The target was a histidine kinase from Burkholderia, possibly a single domain of it.

Target sequence: MRTTKVIEETTVGSRSHVTEAPCDDTAQVIAAVERLNGIDRSTLVFDASDATVMTIGGGNDGRYVVFIASEIDAVLLNLATPEAPADETIELVTGGQRGGYPAQQCVDRATATRAAVYFVSTGGADPRLCWQTG

Starting nanobody binder, numbered sequentially along the chain: QVQLVESGGGLVQPGGSLRLSCVASGFTFGNSIMNWFRQAPGKEREFVAGVLGFINKKYYADSVKGRFTVSRDDAKNTVYLQMNSLKPEDTGVYYCKRINLFSGDTLWGQGTQVTVSS

Predicted structure:
């Protein structure tokens, strides 16, 4: 049985508030992704028990970055949209900070949610989605 | 410019202690996974301990659990590795590693030598 936790950050000015809860329910995952808004909520982490994490940033205009890191293997995977224009940059808020991200590293909410649901259930990257090594 | 500089390595007898420091510049720890790795001669680099930035969650390899403690001081932009009850098998070059929590961009320090020998 995987014991995944969901961690969410809310920022107000320079202050940050973090919540952590067990996460074993698809509805919880969907709701957590939906709470990202690129304003006061721009960071979401799913923490697997074996030092593997998925981080999701953004939420402004329905755009997200999704990243998986495994401490043991140095596996670093970014969710990709390879069909996006190679020279386009999308401005997102991640971790409370505005930054530019390649459009090919940004996904829509449905894709981010699917990746998160798969990760929470398996601890891994959904093989039907496109992942790039970082 | 983004940079990591390790220090605090040295020669110590078995059972001894060392504290390693990793000073970061050009980024804040809140958006970072900060890891310690080590590499013994003839072996591959292995994970030792780490901390996930804004939630301050700490992870340890089984071989060091209970003996090593990772910590951070955000005011000094520094991550520490307190190593107690050192054994000869802890000998190696210790590296600090930063992973950007959202982009996956990775940065390594140049390492500091730890030698545990009588």
């Amino acid at each position: 049985m995987r014991t995944t936790k969901v961690i969410e950050e809310t920022t107000v000015g320079s202050r940050s508030h973090v919540t952590e809860a067990p996460c074993d329910d698809t509805a919880q995952v969907i709701a957590a992704v939906e709470r990202l808004n690129g304003i006061d909520r721009s960071t979401l982490v799913f923490d697997a028990s074996d030092a593997t994490v998925m981080t999701i940033g953004g939420g402004n205009d329905g755009r997200y970055v999704v990243f998986i890191a495994s401490e043991i293997d140095a596996v670093l995977l970014n969710l990709a949209t390879p069909e996006a224009p190679a020279d386009e940059t999308i401005e997102l808020v991640t971790g409370g900070q505005r930054g530019g991200y390649p459009a090919q590293q940004c996904v829509d909410r449905a894709t981010a949610t699917r990746a998160a649901v798969y990760f929470v259930s398996t601890g891994g990257a959904d093989p039907r989605l496109c992942w790039q090594t970082g | 410019q983004v940079q990591l500089v390790e220090s605090g390595g040295g020669l110590v007898q078995p059972g001894g202690s060392l504290r390693l420091s990793c000073v970061a510049s050009g980024f804040t720890f809140g958006n970072s996974i900060m890891n310690w790795f080590r590499q013994a001669p003839g072996k591959e680099r292995e994970f030792v301990a780490g901390v996930l930035g804004f939630i301050n969650k700490k992870y340890y390899a089984d071989s060091v659990k209970g003996r090593f403690t990772v910590s951070r001081d955000d005011a000094k932009n520094t991550v520490y590795l307190q190593m107690n009850s050192l054994k000869p098998e802890d000998t190696g070059v210790y590296y600090c590693k930063r992973i950007n929590l959202f982009s996956g961009d990775t940065l390594w320090g140049q390492g500091t030598q730890v030698t545990v020998s009588s």

Every structure and every effect on binding described here came from computation, not experiment.

The first trial changed two CDR1 residues of the starting template, isoleucine 33 to lysine and asparagine 35 to aspartate. Ile33 had grazed the target's Val53 and Ala69, and Asn35 had hydrogen-bonded to its Glu71. The pair was predicted to be unfavorable for binding and was dropped. Lys33 formed a salt bridge with Glu71, but Asp35 put a negative charge beside the same carboxylate, which may have outweighed the gain.

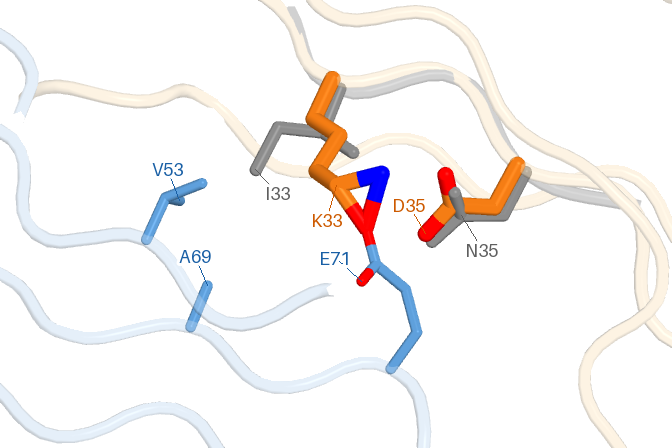
Isoleucine 33 to lysine and asparagine 35 to aspartate near the target's Val53, Ala69 and Glu71, with old side chains gray, new ones orange and target residues blue. Here and below, any dashes link polar atoms that lie close in one sampled model; only those that persist from model to model count as bonds in the text.

The second trial combined isoleucine 33 to valine with glycine 104 to serine in CDR3, where the glycine had lightly touched the target's Phe67 and Asn78. After these substitutions, the binder was predicted to bind much more loosely, and the template stood. Val33 packed on the target's Glu71 and Ser104 made only glancing contacts, while hydrogen bonds to the target's Glu71 and Asp47 disappeared. Either substitution could have disturbed the fit.

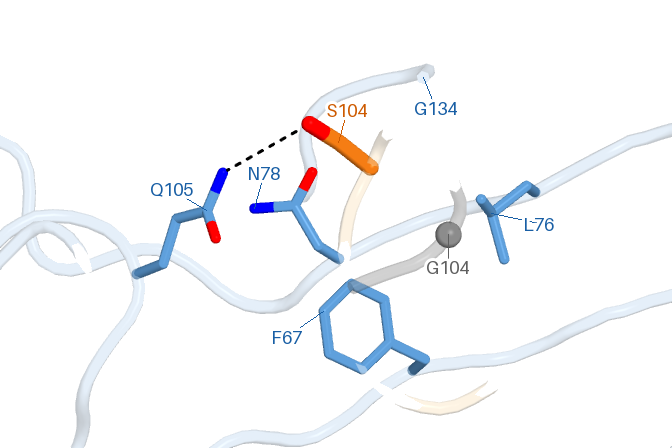
Glycine 104 to serine, with the target's Phe67, Leu76, Asn78, Gln105 and Gly134.

Next came isoleucine 99 to glutamate, at a CDR3 position that had packed on the target's Phe67 and Leu76. The mutant's predicted binding was diminished, so isoleucine stayed. Glu99 lost that packing and lay near the target's Glu71, probably trading a hydrophobic contact for repulsion. The binder's Ser103 also lost its backbone hydrogen bonds.

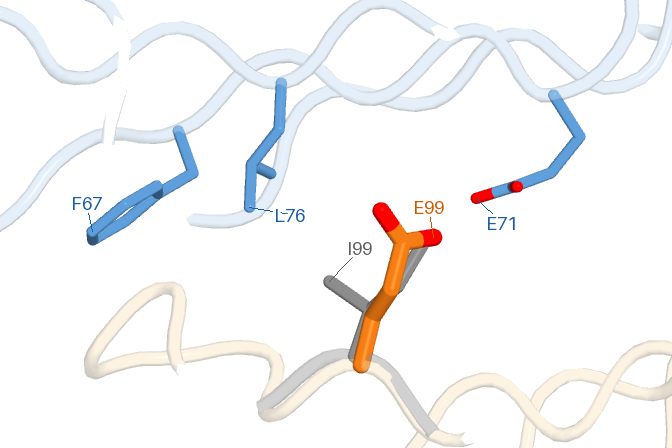
Isoleucine 99 to glutamate, with the target's Phe67, Glu71 and Leu76.

The fourth trial changed leucine 52 to isoleucine in CDR2, where the leucine had rested on the target's Val53. Here the binder ended up with better modelled binding, and this variant became the template. Ile52 kept the same partner, but the binder's Asn31 gained a hydrogen bond to the backbone of the target's Gly95, and its Phe102 gained packing on the target's Thr55. Branching nearer the backbone may have subtly reseated the loops.

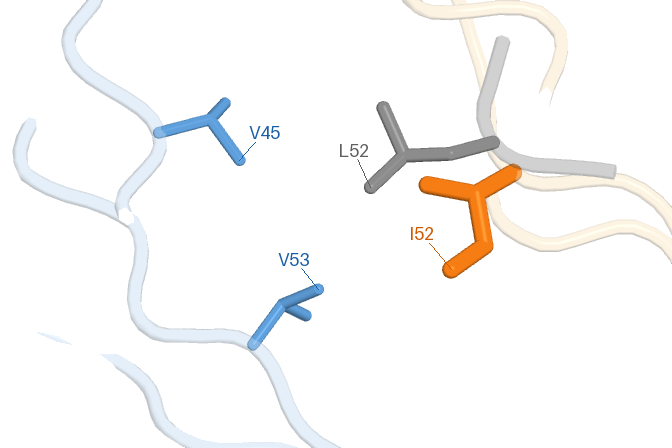
Leucine 52 to isoleucine, with the target's Val45 and Val53.

The fifth trial made glycine 30 to arginine and asparagine 35 to proline in CDR1. Neither old residue had a steady contact in this template. The computed effect was favorable, and both were carried forward. Arg30 formed a salt bridge with the target's Glu9 and a hydrogen bond to its Gly95 backbone, while Pro35 packed on its Ile72. Either new anchor could have helped.

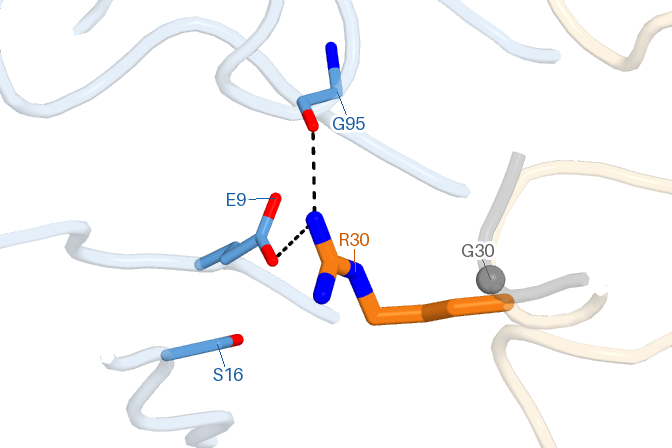
Glycine 30 to arginine, with the target's Glu9, Ser16 and Gly95.

The sixth trial paired isoleucine 99 to leucine with glycine 104 to arginine. Ile99 had been lying against the target's Phe67, Asp73 and Leu76, and Gly104 just within reach of its Phe67 and Asn78. With these changes, the binder was expected to bind far more loosely, and neither was kept. Arg104 hydrogen-bonded to the target's Asn78, Gln132 and Thr133, but Leu99 held only Leu76 and the binder shifted. The new bonds apparently could not compensate for the altered seating.

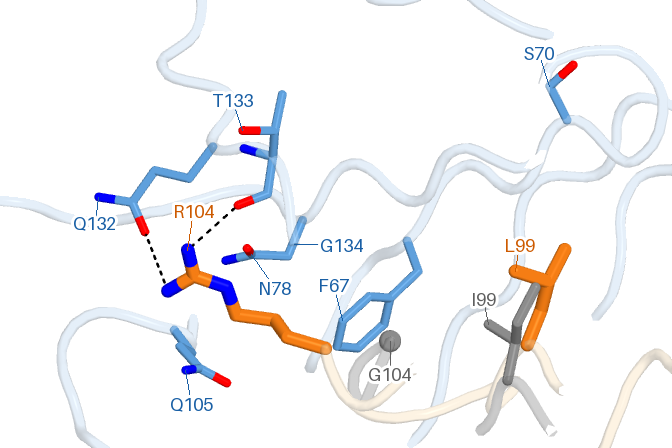
Glycine 104 to arginine and isoleucine 99 to leucine, with the target's Phe67, Ser70, Asn78, Gln105, Gln132, Thr133 and Gly134.

The seventh trial changed leucine 101 to phenylalanine and phenylalanine 102 to tyrosine in CDR3. Leu101 had packed on the target's Thr55 and bonded to it through the backbone. Phe102 had nestled among the target's Thr43, Thr55, Ile56, Gly57, Thr94 and Gly95. Modelled binding of the double mutant was reduced, leaving the template unchanged. Phe101 reached the target's Phe67, and Tyr102 hydrogen-bonded to its Thr43 and Gly95, but CDR2 lost packing on its Glu9 and Asp47. The added bulk may have displaced that loop.

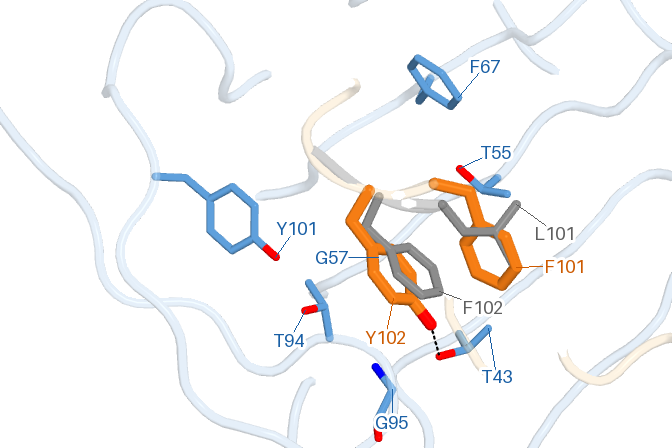
Phenylalanine 102 to tyrosine and leucine 101 to phenylalanine, with the target's Thr43, Thr55, Gly57, Phe67, Thr94, Gly95 and Tyr101.

The eighth trial made only glycine 104 to proline, beside the target's Phe67 and Asn78. The binder ended up binding much worse in the prediction, so glycine remained. Pro104 packed on the target's Gln105 and Gly134, while contacts with its Ile72, Asp73 and Val45 were lost elsewhere. The loop probably needed glycine's small size or backbone freedom.

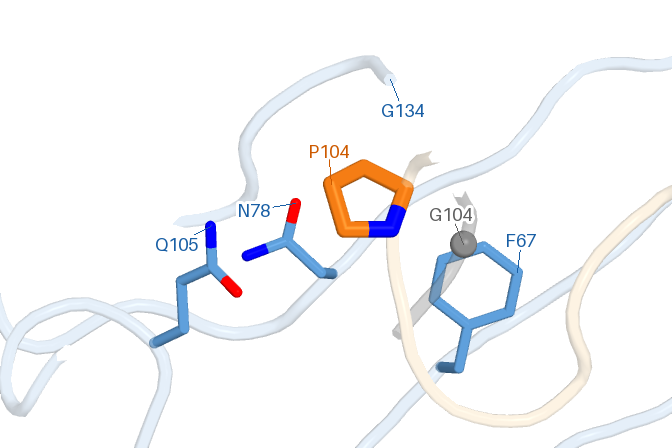
Glycine 104 to proline, with the target's Phe67, Asn78, Gln105 and Gly134.

The ninth trial joined threonine 28 to isoleucine, at a CDR1 position that had brushed the target's Gln97, with isoleucine 99 to leucine. The combination was computed to be strongly unfavorable and was set aside. Ile28 packed on Gln97, but Leu99 again gave up the target's Phe67 and Asp73, and other binder residues slipped off its Ile72. The repeat cast suspicion on leucine's shape, although it was not tested alone.

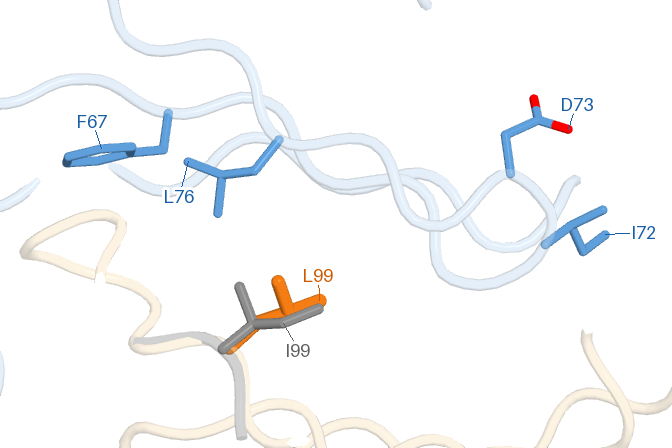
Isoleucine 99 to leucine, with the target's Phe67, Ile72, Asp73 and Leu76.

The tenth trial made threonine 28 to phenylalanine and glycine 104 to threonine, replacing two residues in only light contact with the target. Afterwards the binder was expected to bind far less tightly, and the template was retained. Phe28 rested on the target's Gln97, and Thr104 on its Phe67, Leu76, Asn78 and Gly134. Yet the binder moved and lost packing on the target's Ile72 and Asp73, suggesting that it had been pushed aside to make room.

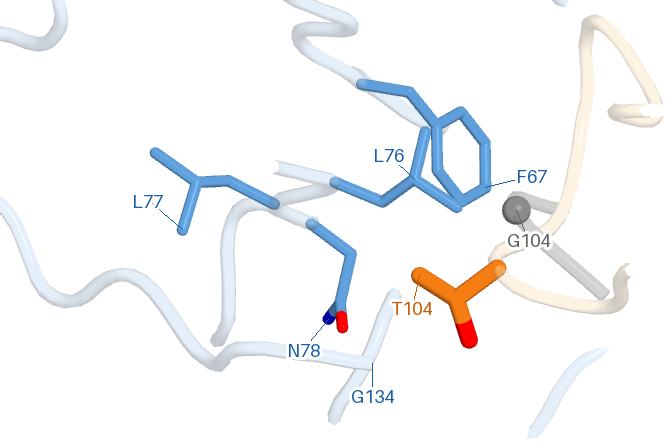
Glycine 104 to threonine, with the target's Phe67, Leu76, Leu77, Asn78 and Gly134.

The eleventh trial changed serine 103 to phenylalanine. This CDR3 serine had touched the target's Tyr101 and made backbone hydrogen bonds to its Asn78 and Gln105. The mutant showed weaker predicted binding and was not adopted. Phe103 packed on the target's Tyr101, Pro102 and Gln105 but kept only the Asn78 bond. Fitting the ring may have pulled the backbone out of line.

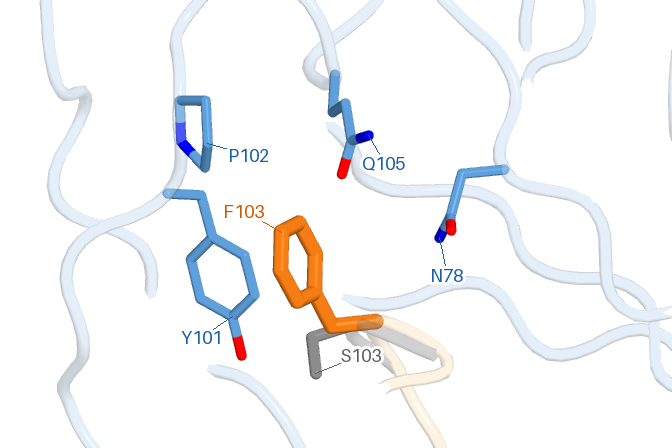
Serine 103 to phenylalanine, with the target's Asn78, Tyr101, Pro102 and Gln105.

The twelfth trial combined lysine 57 to tyrosine in CDR2 with phenylalanine 102 to glutamine. Lys57 had formed a salt bridge with the target's Asp47, and Phe102 had filled the pocket around its Gly57 and Thr94. This binder was predicted to bind far worse and was discarded. It could not be placed reliably on the target, so its contacts were unknown. Removing both a charge pair and an aromatic anchor plausibly left too little grip.

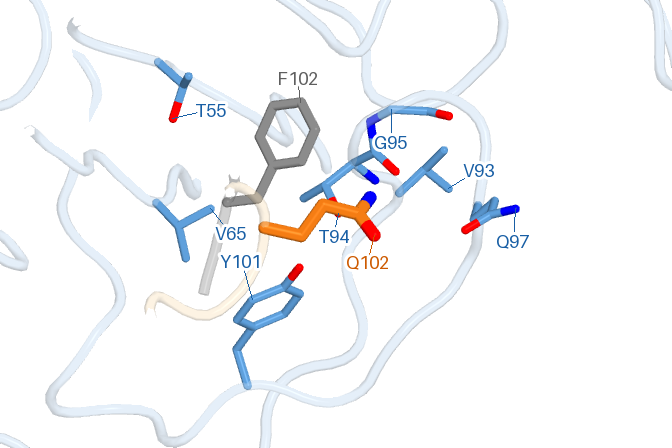
Phenylalanine 102 to glutamine, laid onto the template's pose, with the target's Thr55, Val65, Val93, Thr94, Gly95, Gln97 and Tyr101.

The thirteenth trial changed isoleucine 55 to alanine and glycine 104 to alanine. Ile55, in CDR2, had covered the target's Ile7, Val45 and Asp47, while Gly104 had skimmed its Phe67 and Asn78. The modelled effect was very unfavorable, and the template stayed. Ala55 retained only Ile7, Ala104 met the target's Gly134, and the binder's Ser103 lost its bond to Asn78. The loss of hydrophobic cover and crowding in CDR3 could both have contributed.

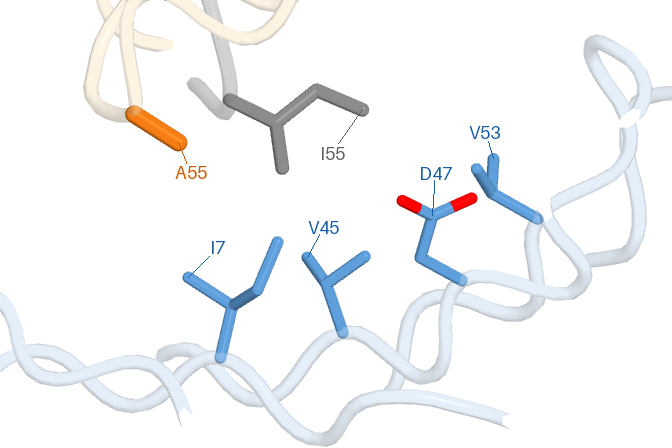
Isoleucine 55 to alanine, with the target's Ile7, Val45, Asp47 and Val53.

The fourteenth trial made arginine 30 to leucine, replacing the residue bonded to the target's Glu9 and Gly95. After this substitution, the binder was predicted to bind about as before, and the template kept arginine. Leu30 merely grazed the target's Glu9 and Ser16. The salt bridge thus appeared to be worth little, perhaps because water competed for the charges.

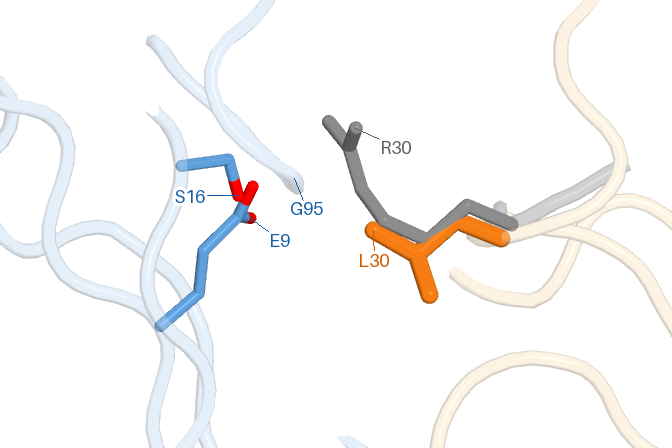
Arginine 30 to leucine, with the target's Glu9, Ser16 and Gly95.

The fifteenth trial paired phenylalanine 102 to valine, in the pocket by the target's Gly57, with glycine 104 to serine, near its Asn78. Predicted binding of this mutant fell sharply, and it went no further. Val102 touched only the target's Thr94 and Tyr101, Ser104 hydrogen-bonded to its Gln105, and the binder changed position. Valine was probably too short for the pocket, though the serine may have shared the cost.

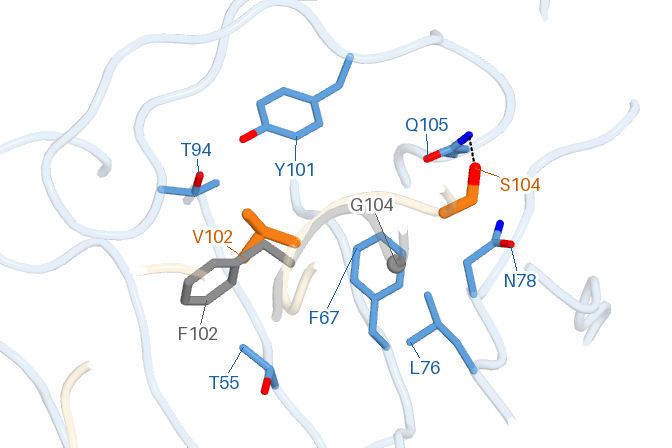
Phenylalanine 102 to valine and glycine 104 to serine, with the target's Thr55, Phe67, Leu76, Asn78, Thr94, Tyr101 and Gln105.

The sixteenth trial made phenylalanine 102 to leucine alone, in the same pocket. The binder ended up with much poorer computed binding, so phenylalanine stayed. Leu102 packed only on the target's Thr94, with a backbone bond to its Tyr101, and the binder's Asn31 let go of the target's Gly95. Hydrophobicity alone seemed insufficient, as a flat ring can lie against a glycine-rich surface far better than a branched chain.

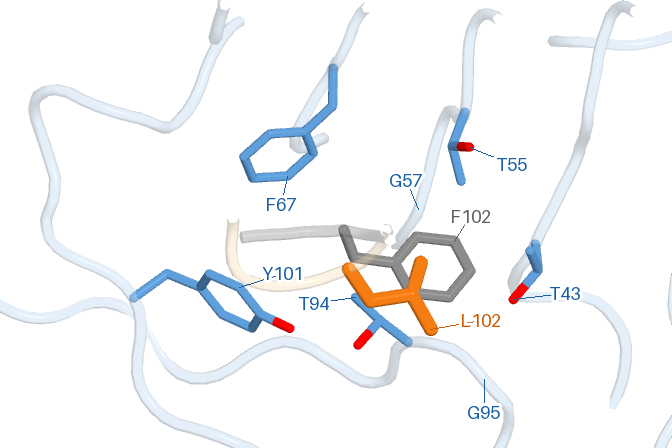
Phenylalanine 102 to leucine, with the target's Thr43, Thr55, Gly57, Phe67, Thr94, Gly95 and Tyr101.

The seventeenth trial changed isoleucine 99 to tyrosine, over the target's Phe67, Asp73 and Leu76. The prediction was strongly unfavorable, and the template was unchanged. Tyr99 left those partners and only skirted the target's Ser70, Glu71, Ala74 and Val75 as the binder shifted. The ring was probably too large for a site that suited a compact aliphatic side chain.

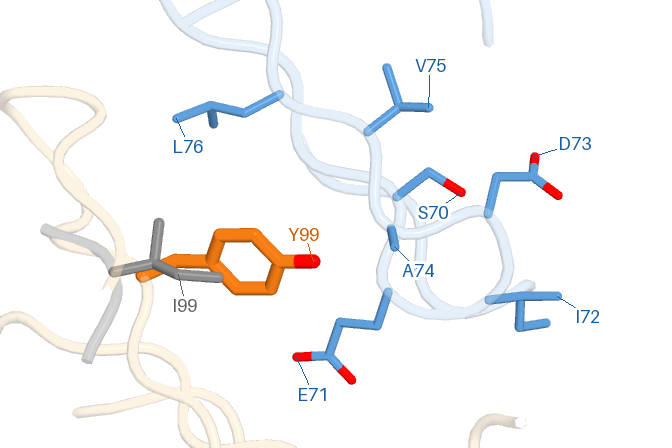
Isoleucine 99 to tyrosine, with the target's residues Ser70 through Leu76.

The eighteenth trial made proline 35 to asparagine, restoring the starting residue, and glycine 53 to isoleucine in CDR2. Pro35 had packed on the target's Ile72, and Gly53 had no lasting contact. After these substitutions, the binder was predicted to bind more tightly, and it became the template. Asn35 now hydrogen-bonded to the target's Asp73, and the binder's Thr28 to the target's Gln97. Ile53 made no steady contact, so any contribution was probably indirect, perhaps through loop shape. The two effects were not separated.

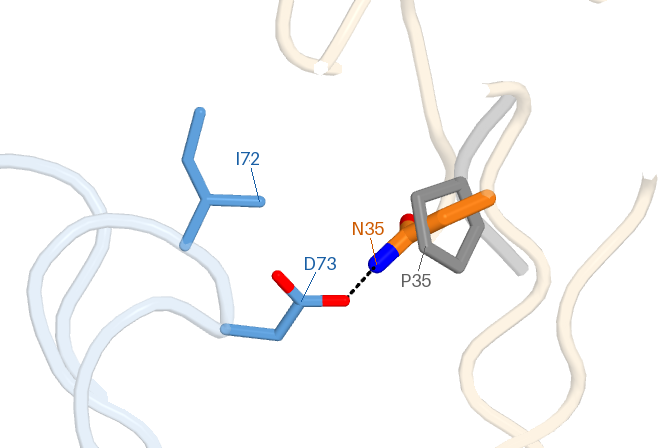
Proline 35 to asparagine, with the target's Ile72 and Asp73.

This last template was the best design, predicted to bind far better than the start, with a confidently modelled interface. It carried glycine 30 to arginine, leucine 52 to isoleucine and glycine 53 to isoleucine.

Final sequence: QVQLVESGGGLVQPGGSLRLSCVASGFTFRNSIMNWFRQAPGKEREFVAGVIIFINKKYYADSVKGRFTVSRDDAKNTVYLQMNSLKPEDTGVYYCKRINLFSGDTLWGQGTQVTVSS

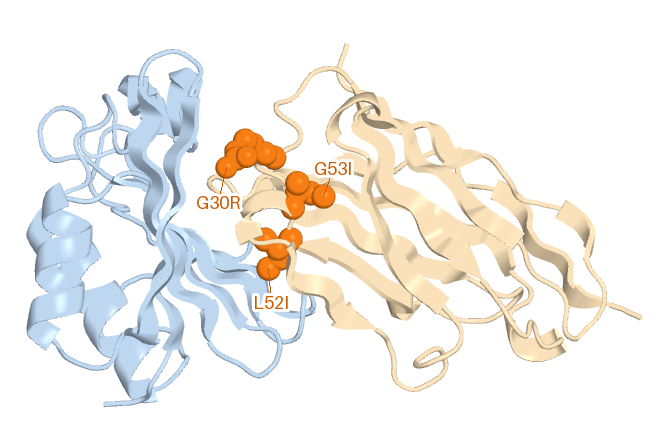
The final complex, with the target pale blue, the binder pale orange and side chains that differ from the start as orange spheres.

Overall, the predictions favored an interface anchored by CDR3. The binder's position 102 called for a phenylalanine ring in the pocket around the target's Thr55, Gly57, Thr94 and Gly95, and position 99 for isoleucine against the target's Phe67 and Leu76. The backbones of the binder's Leu101 and Ser103 bonded to the target's Thr55 and Asn78. Glycine was preferred at binder position 104, where every variant with a replacement was predicted to bind far worse, although only proline was tried alone.

In CDR2, the predictions favored Ile52 on the target's Val53. The best design also kept Phe54 and Ile55 over the strand surface around the target's Ile7 and Val45, and Lys57 paired with its Asp47, though their individual worth was not isolated. The binder's Asn35 and Lys97 met the target's Asp73 with a hydrogen bond and a salt bridge, while position 30 accepted either arginine or leucine. The predictions argued against acidic residues near the target's Glu71, aliphatic replacements at binder position 102, rings at 99 or 103, and new contacts gained at the cost of the existing fit.